This site on an ankyrin repeat domain-containing protein from the spotted fever group poses a problem of mixed chemistry. Exposed leucine, isoleucine and phenylalanine side chains lie among hydroxyl groups and acidic residues, so a binder has to cover a greasy surface while leaving polar groups with partners or access to water. All structures and outcomes here are computed predictions, not measurements from an assay.

Target sequence: MTVFHTALTAQHFDIAAFLIENGADPNYVTGDNMTYLEICTFLYLNIAMVTKLFAYGANPDILDPDGQMVRQGSNL

Starting minibinder, 90 residues: MRVRFLKNVNYKAEASARIPVDSIEFEIAMRLFRRRFGVDLDKVARILKKYEESGEERGAVVEDSGKIYYVISYKDGYVNIDKVLVKDLN

Folding the sequences together gives this model.
Amino acid sequence: MTVFHTALTAQHFDIAAFLIENGADPNYVTGDNMTYLEICTFLYLNIAMVTKLFAYGANPDILDPDGQMVRQGSNL
Amino acid sequence: MRVRFLKNVNYKAEASARIPVDSIEFEIAMRLFRRRFGVDLDKVARILKKYEESGEERGAVVEDSGKIYYVISYKDGYVNIDKVLVKDLN
């Protein structure tokens, strides 16, 4: 678990924002095959963090070409 | 599409977001909902807007995993998304 992911899990969004601003990878895929955008959207509905991640290069489609259907079958 | 349009849904939201429909935030949400649920949020928002214009307010309900729902509503150019735990539906 990355330092950024740890900050998200602890809901320390000010620290998470600082980490992204200082080089944390916004496109990291967690061990549960979730992107940080998905975590901030579906777990927290924290639009400020979603906007921050996107501004620093988070790709909402990162799993479509290489990660395949991350949600296929696993959440249904 | 796994979306139901319900009237007068009573619930307690675990988390909420209010998003302008003409925003980058809404475009990001559209992509994520399409990938996770196969839901077209733009179409949902247009349907909810039609209900608002007719004076009949409804919420669109998207189920996630049987324990979580997302209740989507529209008012005055904004989409509101509420995360609702199943235990908090009445």

The binder meets the target with its first helix and several strands. Each candidate is made from the running best and compared with it.

## Candidate 1: F33W

Is the F33W variant predicted to hold onto the target as well as before?

Result: Yes, about as well. On binder helix 1, F33 rests against target F42, and tryptophan does the same. The larger ring appears to fit without finding another partner. The starting design remains the running best.

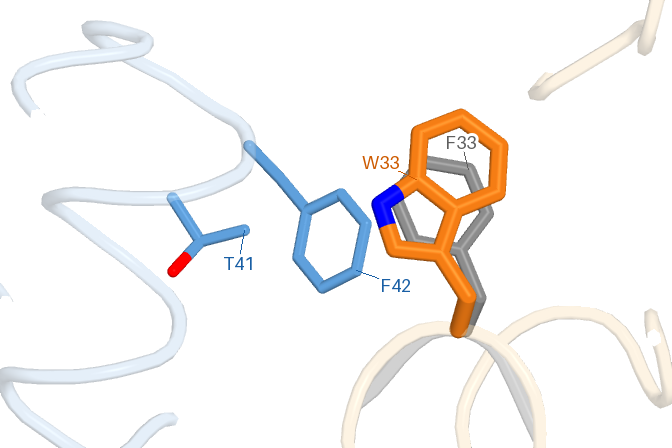
F33W beside target T41 and F42, with the old side chain in gray, the new one in orange and target residues in blue. Each close-up shows one of several predicted models, with close polar atoms joined by dashes; the text follows the consensus of the predictions, so the two can differ.

## Candidate 2: I24Q

If we make I24Q, do we lose affinity?

Result: No, predicted affinity is kept. Glutamine takes over this helix 1 position's contact with target F54, and binder L32 picks up target P60. The position seems to tolerate a polar side chain, but the edit is not carried forward.

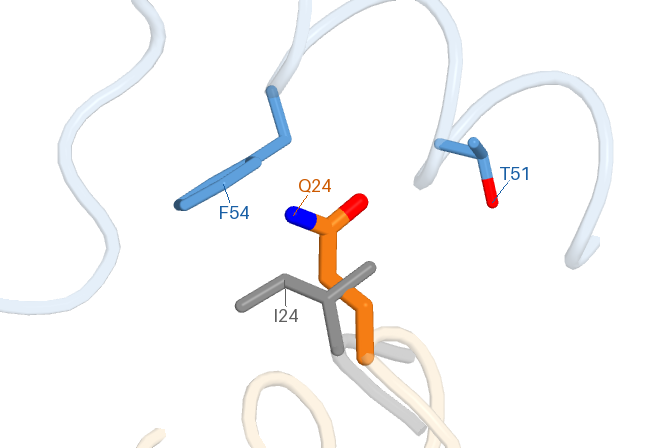
I24Q with target T51 and F54.

## Candidate 3: L32K

Is the effect of L32K on affinity positive, negative, or null?

Result: Strongly negative, in the prediction. L32 on binder helix 1 nestles among target L37, T41 and F42. With lysine there, the binder cannot be placed reliably, probably because burying a charge in this largely nonpolar patch is costly. Leucine stays.

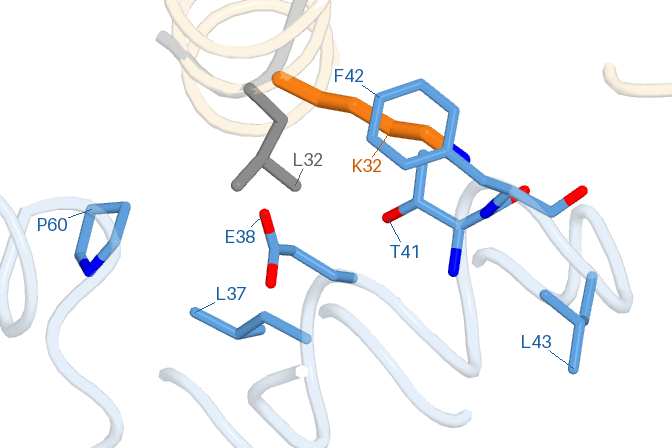
L32K laid onto the earlier design's pose, near target L37, T41, F42 and P60.

## Candidate 4: Y70F

Is binding lost with Y70F?

Result: No, predicted binding improves. On binder strand 4, Y70 touches target F42 and hydrogen bonds to its backbone. Phenylalanine keeps the ring contact and gives up the bond, which suggests that the bond does not repay the cost of taking the hydroxyl out of water. This candidate becomes the running best.

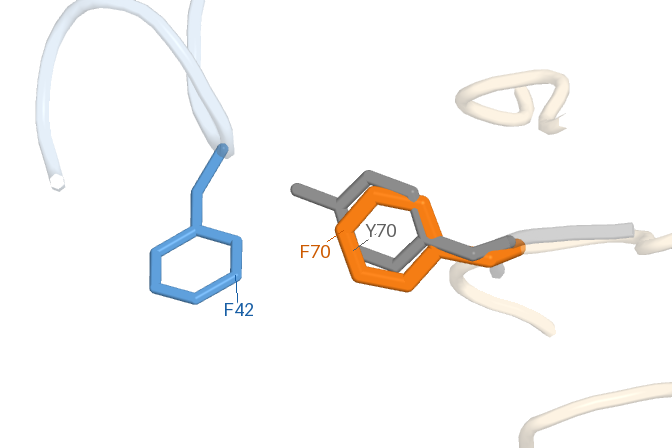
Y70F beside target F42.

## Candidate 5: A29E

With A29E, is binding to the target tightened or loosened?

Result: Tightened, by the look of the model. A29 on binder helix 1 has no consistent partner, whereas glutamate reaches target T41 and I47 and hydrogen bonds to T41. That extra reach seems to outweigh two losses: the bond from binder E25 to target T51, and the contact of binder L32 with target T41. A29E joins Y70F in the running best.

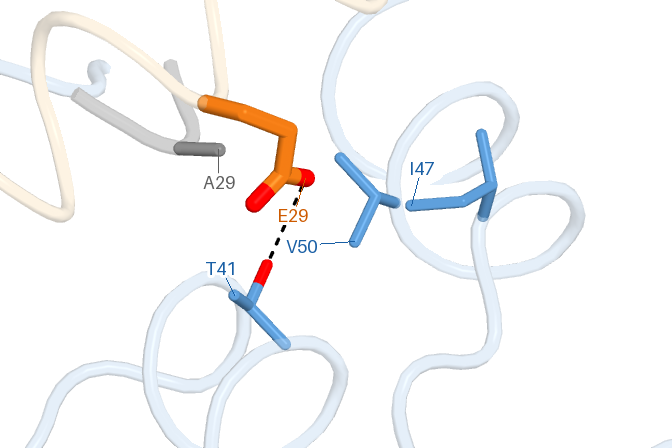
A29E with target T41, I47 and V50.

## Candidate 6: R36M

Does R36M raise, lower, or preserve binding to the target?

Result: It lowers predicted binding sharply. Methionine keeps this helix 1 position against target F42 and adds target E38, but binder L32 and F33 both lose touch with F42. The edit may disturb how the neighboring side chains sit around that ring. Arginine is retained.

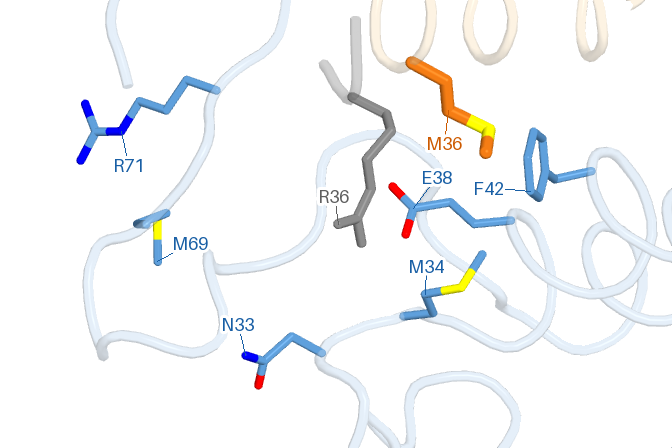
R36M amid target N33, M34, E38 and F42.

## Candidate 7: K83L

Does the K83L variant still hold onto the target as well as before?

Result: No, it is predicted to hold on less well. In the running best, K83 on strand 5 lies against target L45. Leucine touches both target L43 and L45, and binder R35 gains a hydrogen bond to the backbone of target L63. These added contacts do not explain the decline, and the edit is dropped.

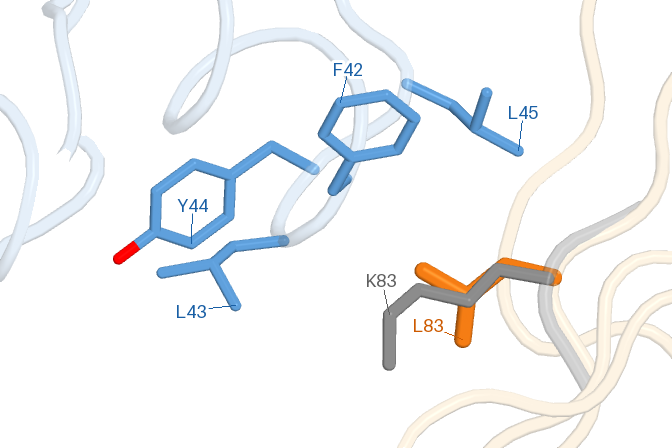
K83L beside target L43, Y44 and L45.

## Candidate 8: I28V

If we make I28V, do we lose affinity?

Result: Yes, computed affinity falls. I28 on binder helix 1 spans target V50 and F54, while valine, one carbon smaller, reaches only F54. The edit probably leaves a gap in the hydrophobic packing, so isoleucine stays.

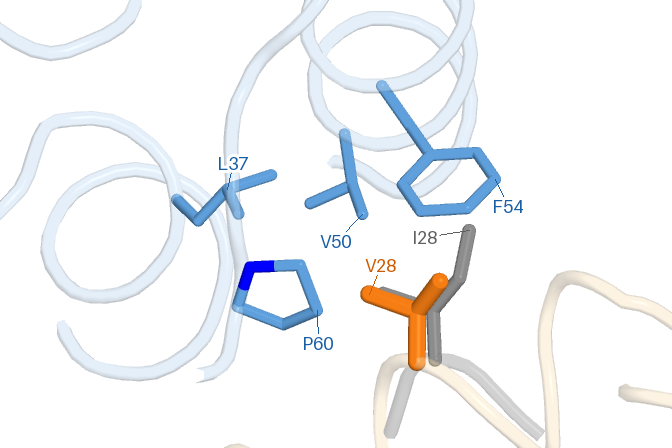
I28V with target L37, V50, F54 and P60.

## Candidate 9: A17Q

Is the effect of A17Q on affinity positive, negative, or null?

Result: Negative, by a wide predicted margin. A17 on binder strand 2 fits against target L45 and I47, and glutamine keeps only L45. Binder I81 also loses target L45, although binder L32 regains target T41. A likely reading is that the space suits a methyl group and the longer side chain pushes the strands away. The edit is discarded.

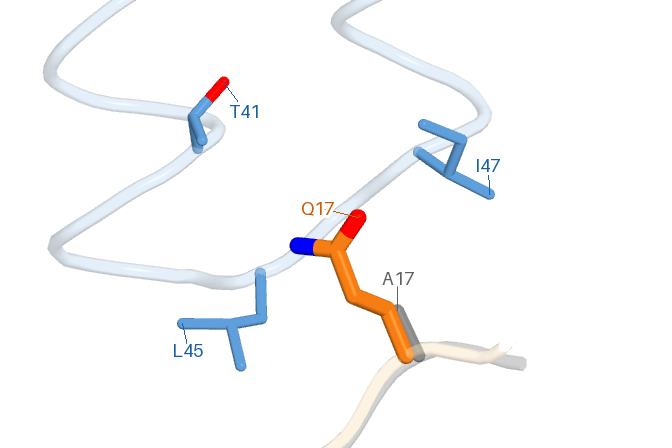
A17Q near target T41, L45 and I47.

## Candidate 10: I19V+E25R+R31H+K83E

Is binding lost with I19V+E25R+R31H+K83E?

Result: Yes, modelled binding declines steeply. Beforehand, binder I19 (strand 2) and E25 (helix 1) touch target I47, binder R31 (helix 1) meets target P60 and forms a salt bridge with D61, and binder K83 (strand 5) touches target L45. The variant has no dependable placement. Reversing two charges or removing the bridging arginine could contribute, but no single edit can be blamed, and none is kept.

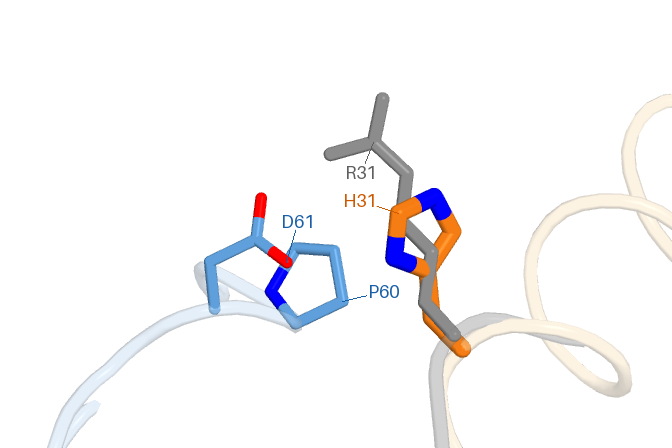
R31H near target P60 and D61, with the variant superimposed on the earlier design's pose.

## Candidate 11: V39I

With V39I, is binding to the target tightened or loosened?

Result: Seemingly neither, according to the prediction. Position 39 lies in a binder loop, where neither valine nor isoleucine makes lasting contact with the target. The extra carbon apparently has little to act on, and the running best is unchanged.

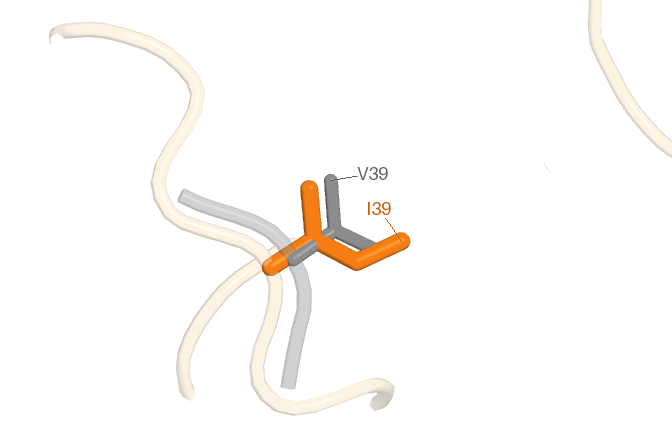
V39I, with no target residue close enough to be drawn.

## Candidate 12: A15V+F37I+V39I+D40H

Does A15V+F37I+V39I+D40H raise, lower, or preserve binding?

Result: It raises predicted binding. Binder position 15 on strand 2 still touches target L45, and position 37 on helix 1 still touches target F42. Loop positions 39 and 40 have no regular target partner before or after. Elsewhere, binder F33 gains target T41 and binder R36 gains target E38, so the helix may settle more snugly. V39I alone makes little difference, but the contributions within this set cannot be separated. All four edits enter the running best.

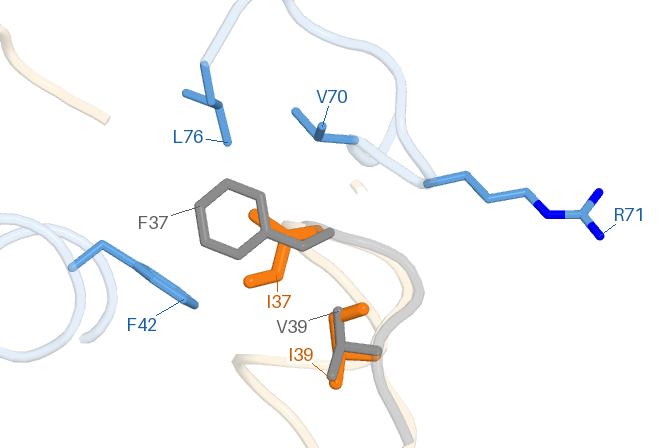
F37I and V39I with target F42, V70, R71 and L76.

## Candidate 13: E25F+D64W+F70M+K83L

Does the E25F+D64W+F70M+K83L variant hold onto the target as well as before?

Result: No, it is expected to hold on far less well. In the running best, E25 (helix 1) meets target I47, F70 (strand 4) meets target F42, and K83 (strand 5) meets target L43 and L45, while D64 (strand 3) has no stable contact. No convincing complex emerges after the edits. K83L is unfavorable alone in an earlier design, but its share here is unknown. The set is dropped.

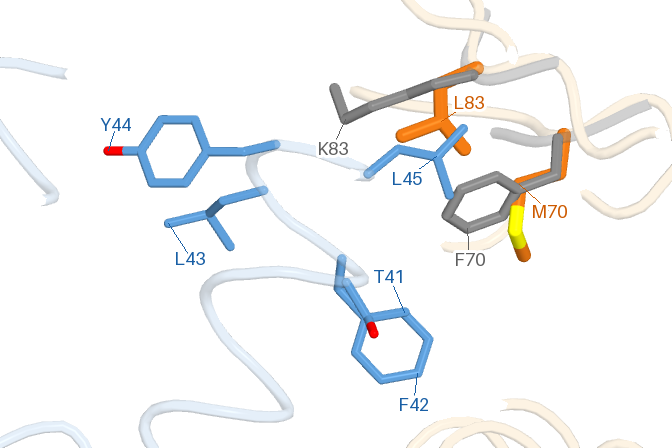
K83L and F70M laid onto the earlier design's pose, beside target F42, L43 and L45.

## Candidate 14: E29M+R35F+R36L+Y69M

If we make E29M+R35F+R36L+Y69M, do we lose affinity?

Result: Yes, predicted affinity falls a long way. On binder helix 1, E29 hydrogen bonds to target T41. By now, binder R35 pairs with target D61 and shares a backbone hydrogen bond with target V70, while binder R36 pairs with target E38 and bonds to the backbone of target N33. Binder Y69 on strand 4 has no persistent contact.

The variant cannot be positioned with confidence. Its nonpolar side chains cannot supply those salt bridges or side-chain hydrogen bonds, a plausible joint cause. None of the edits is kept.

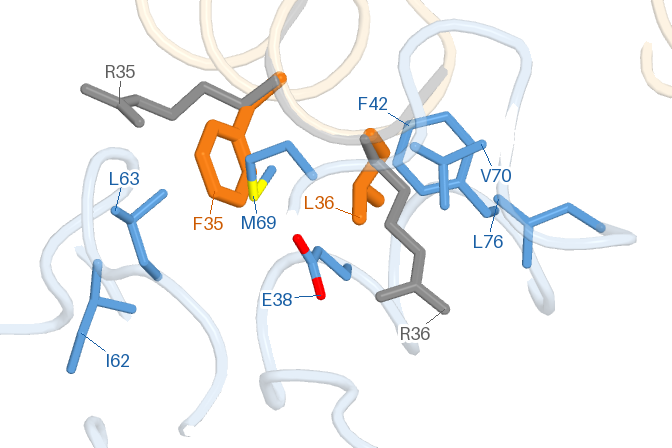
R36L and R35F overlaid on the earlier design's pose, near target E38, F42, L63 and V70.

## Candidate 15: R31I

Is the effect of R31I on affinity positive, negative, or null?

Result: Heavily negative, as computed. R31 on binder helix 1 lies against target P60 and forms a salt bridge with target D61. Isoleucine loses both and touches target M69 instead. This target loop appears to call for arginine's length and positive charge, and R31 stays.

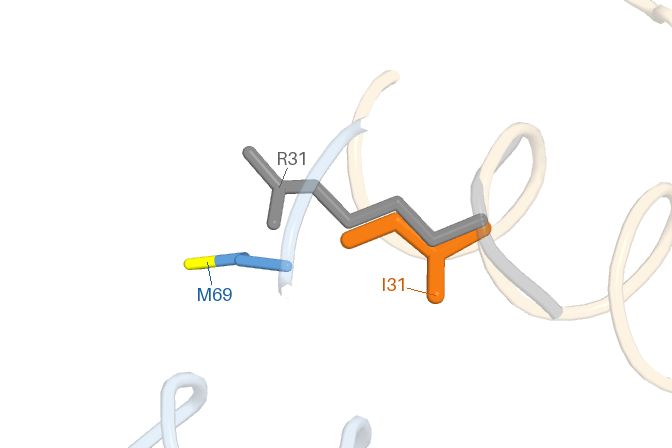
R31I near target M69, with the old binder laid onto the new pose.

## Candidate 16: A17E+E29H+F33I+R35E

Is binding lost with A17E+E29H+F33I+R35E?

Result: Yes, predicted binding declines greatly. Before the edits, binder A17 on strand 2 fits against target L45 and I47. On binder helix 1, E29 bonds to target T41, F33 covers target T41 and F42, and R35 pairs with target D61. Afterward, no trustworthy arrangement is found. Crowding at position 17 and an acid facing D61 are possible causes, though neither is isolated. The running best stands.

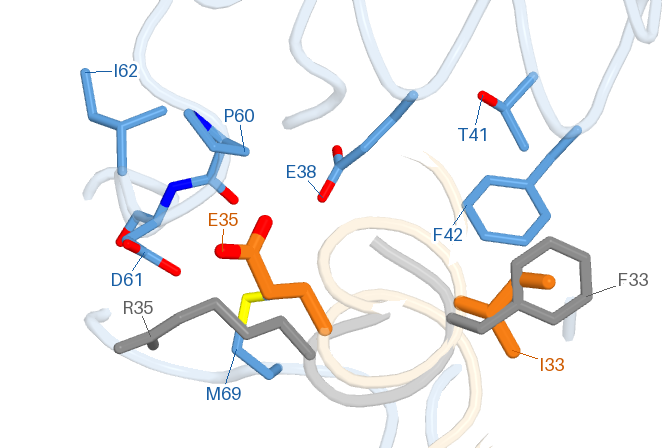
R35E and F33I placed on the earlier design's pose, with target E38, T41, F42 and D61.

## Candidate 17: F33V

With F33V, is binding to the target tightened or loosened?

Result: Much loosened, by the look of the model. F33 on binder helix 1 touches target T41 and F42, and valine keeps only F42. Binder L32 also loses target F42, and binder R36 loses its packing against target E38. Since tryptophan is tolerated here earlier, a large aromatic side chain probably supports the surrounding contacts. The edit is not adopted.

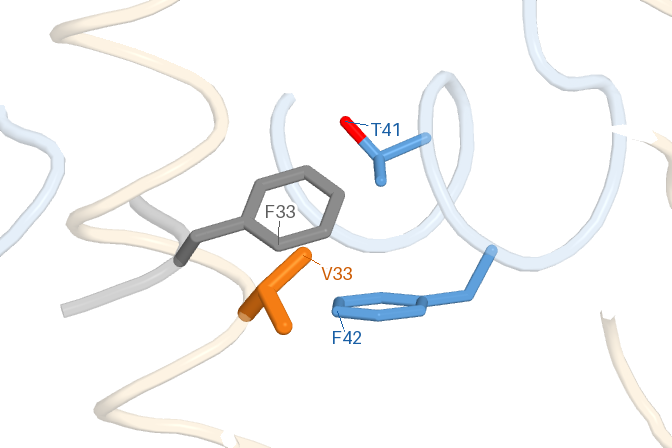
F33V beside target T41 and F42.

## The final design

The overall best is candidate 12, which carries A15V+A29E+F37I+V39I+D40H+Y70F relative to the start. It is predicted to bind far better than the starting design, and its interface is modelled with confidence.

Final sequence: MRVRFLKNVNYKAEVSARIPVDSIEFEIEMRLFRRRIGIHLDKVARILKKYEESGEERGAVVEDSGKIYFVISYKDGYVNIDKVLVKDLN

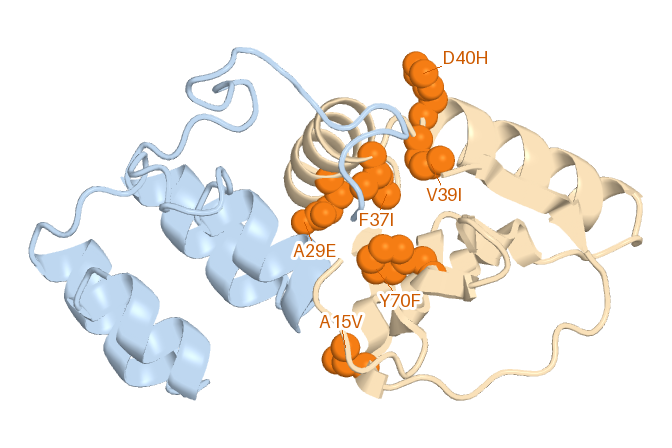
The whole final complex, with the target in pale blue, the binder in pale orange and side chains that differ from the start as orange spheres.

## What this target wants

The predictions favor a hydrophobic cluster around target F42, built from binder L32, a large aromatic at 33, I37, and phenylalanine in preference to tyrosine at 70. Beside it, binder V15, a small A17, I19 and I81 cover target L45 and I47, while binder I28 spans target V50 and F54.

They also favor long polar side chains around this core: binder E29 to bond with target T41, binder R31 and R35 to pair with target D61, and binder R36 to pair with target E38. The case for R35 rests on its contacts and on combined edits only. At binder position 83, lysine is preferred to leucine.

The changes to avoid, on these predictions, are a charge at binder position 32, a long side chain at 17, smaller ones at 28 or 33, and nonpolar replacements for the arginines at 31 and 36.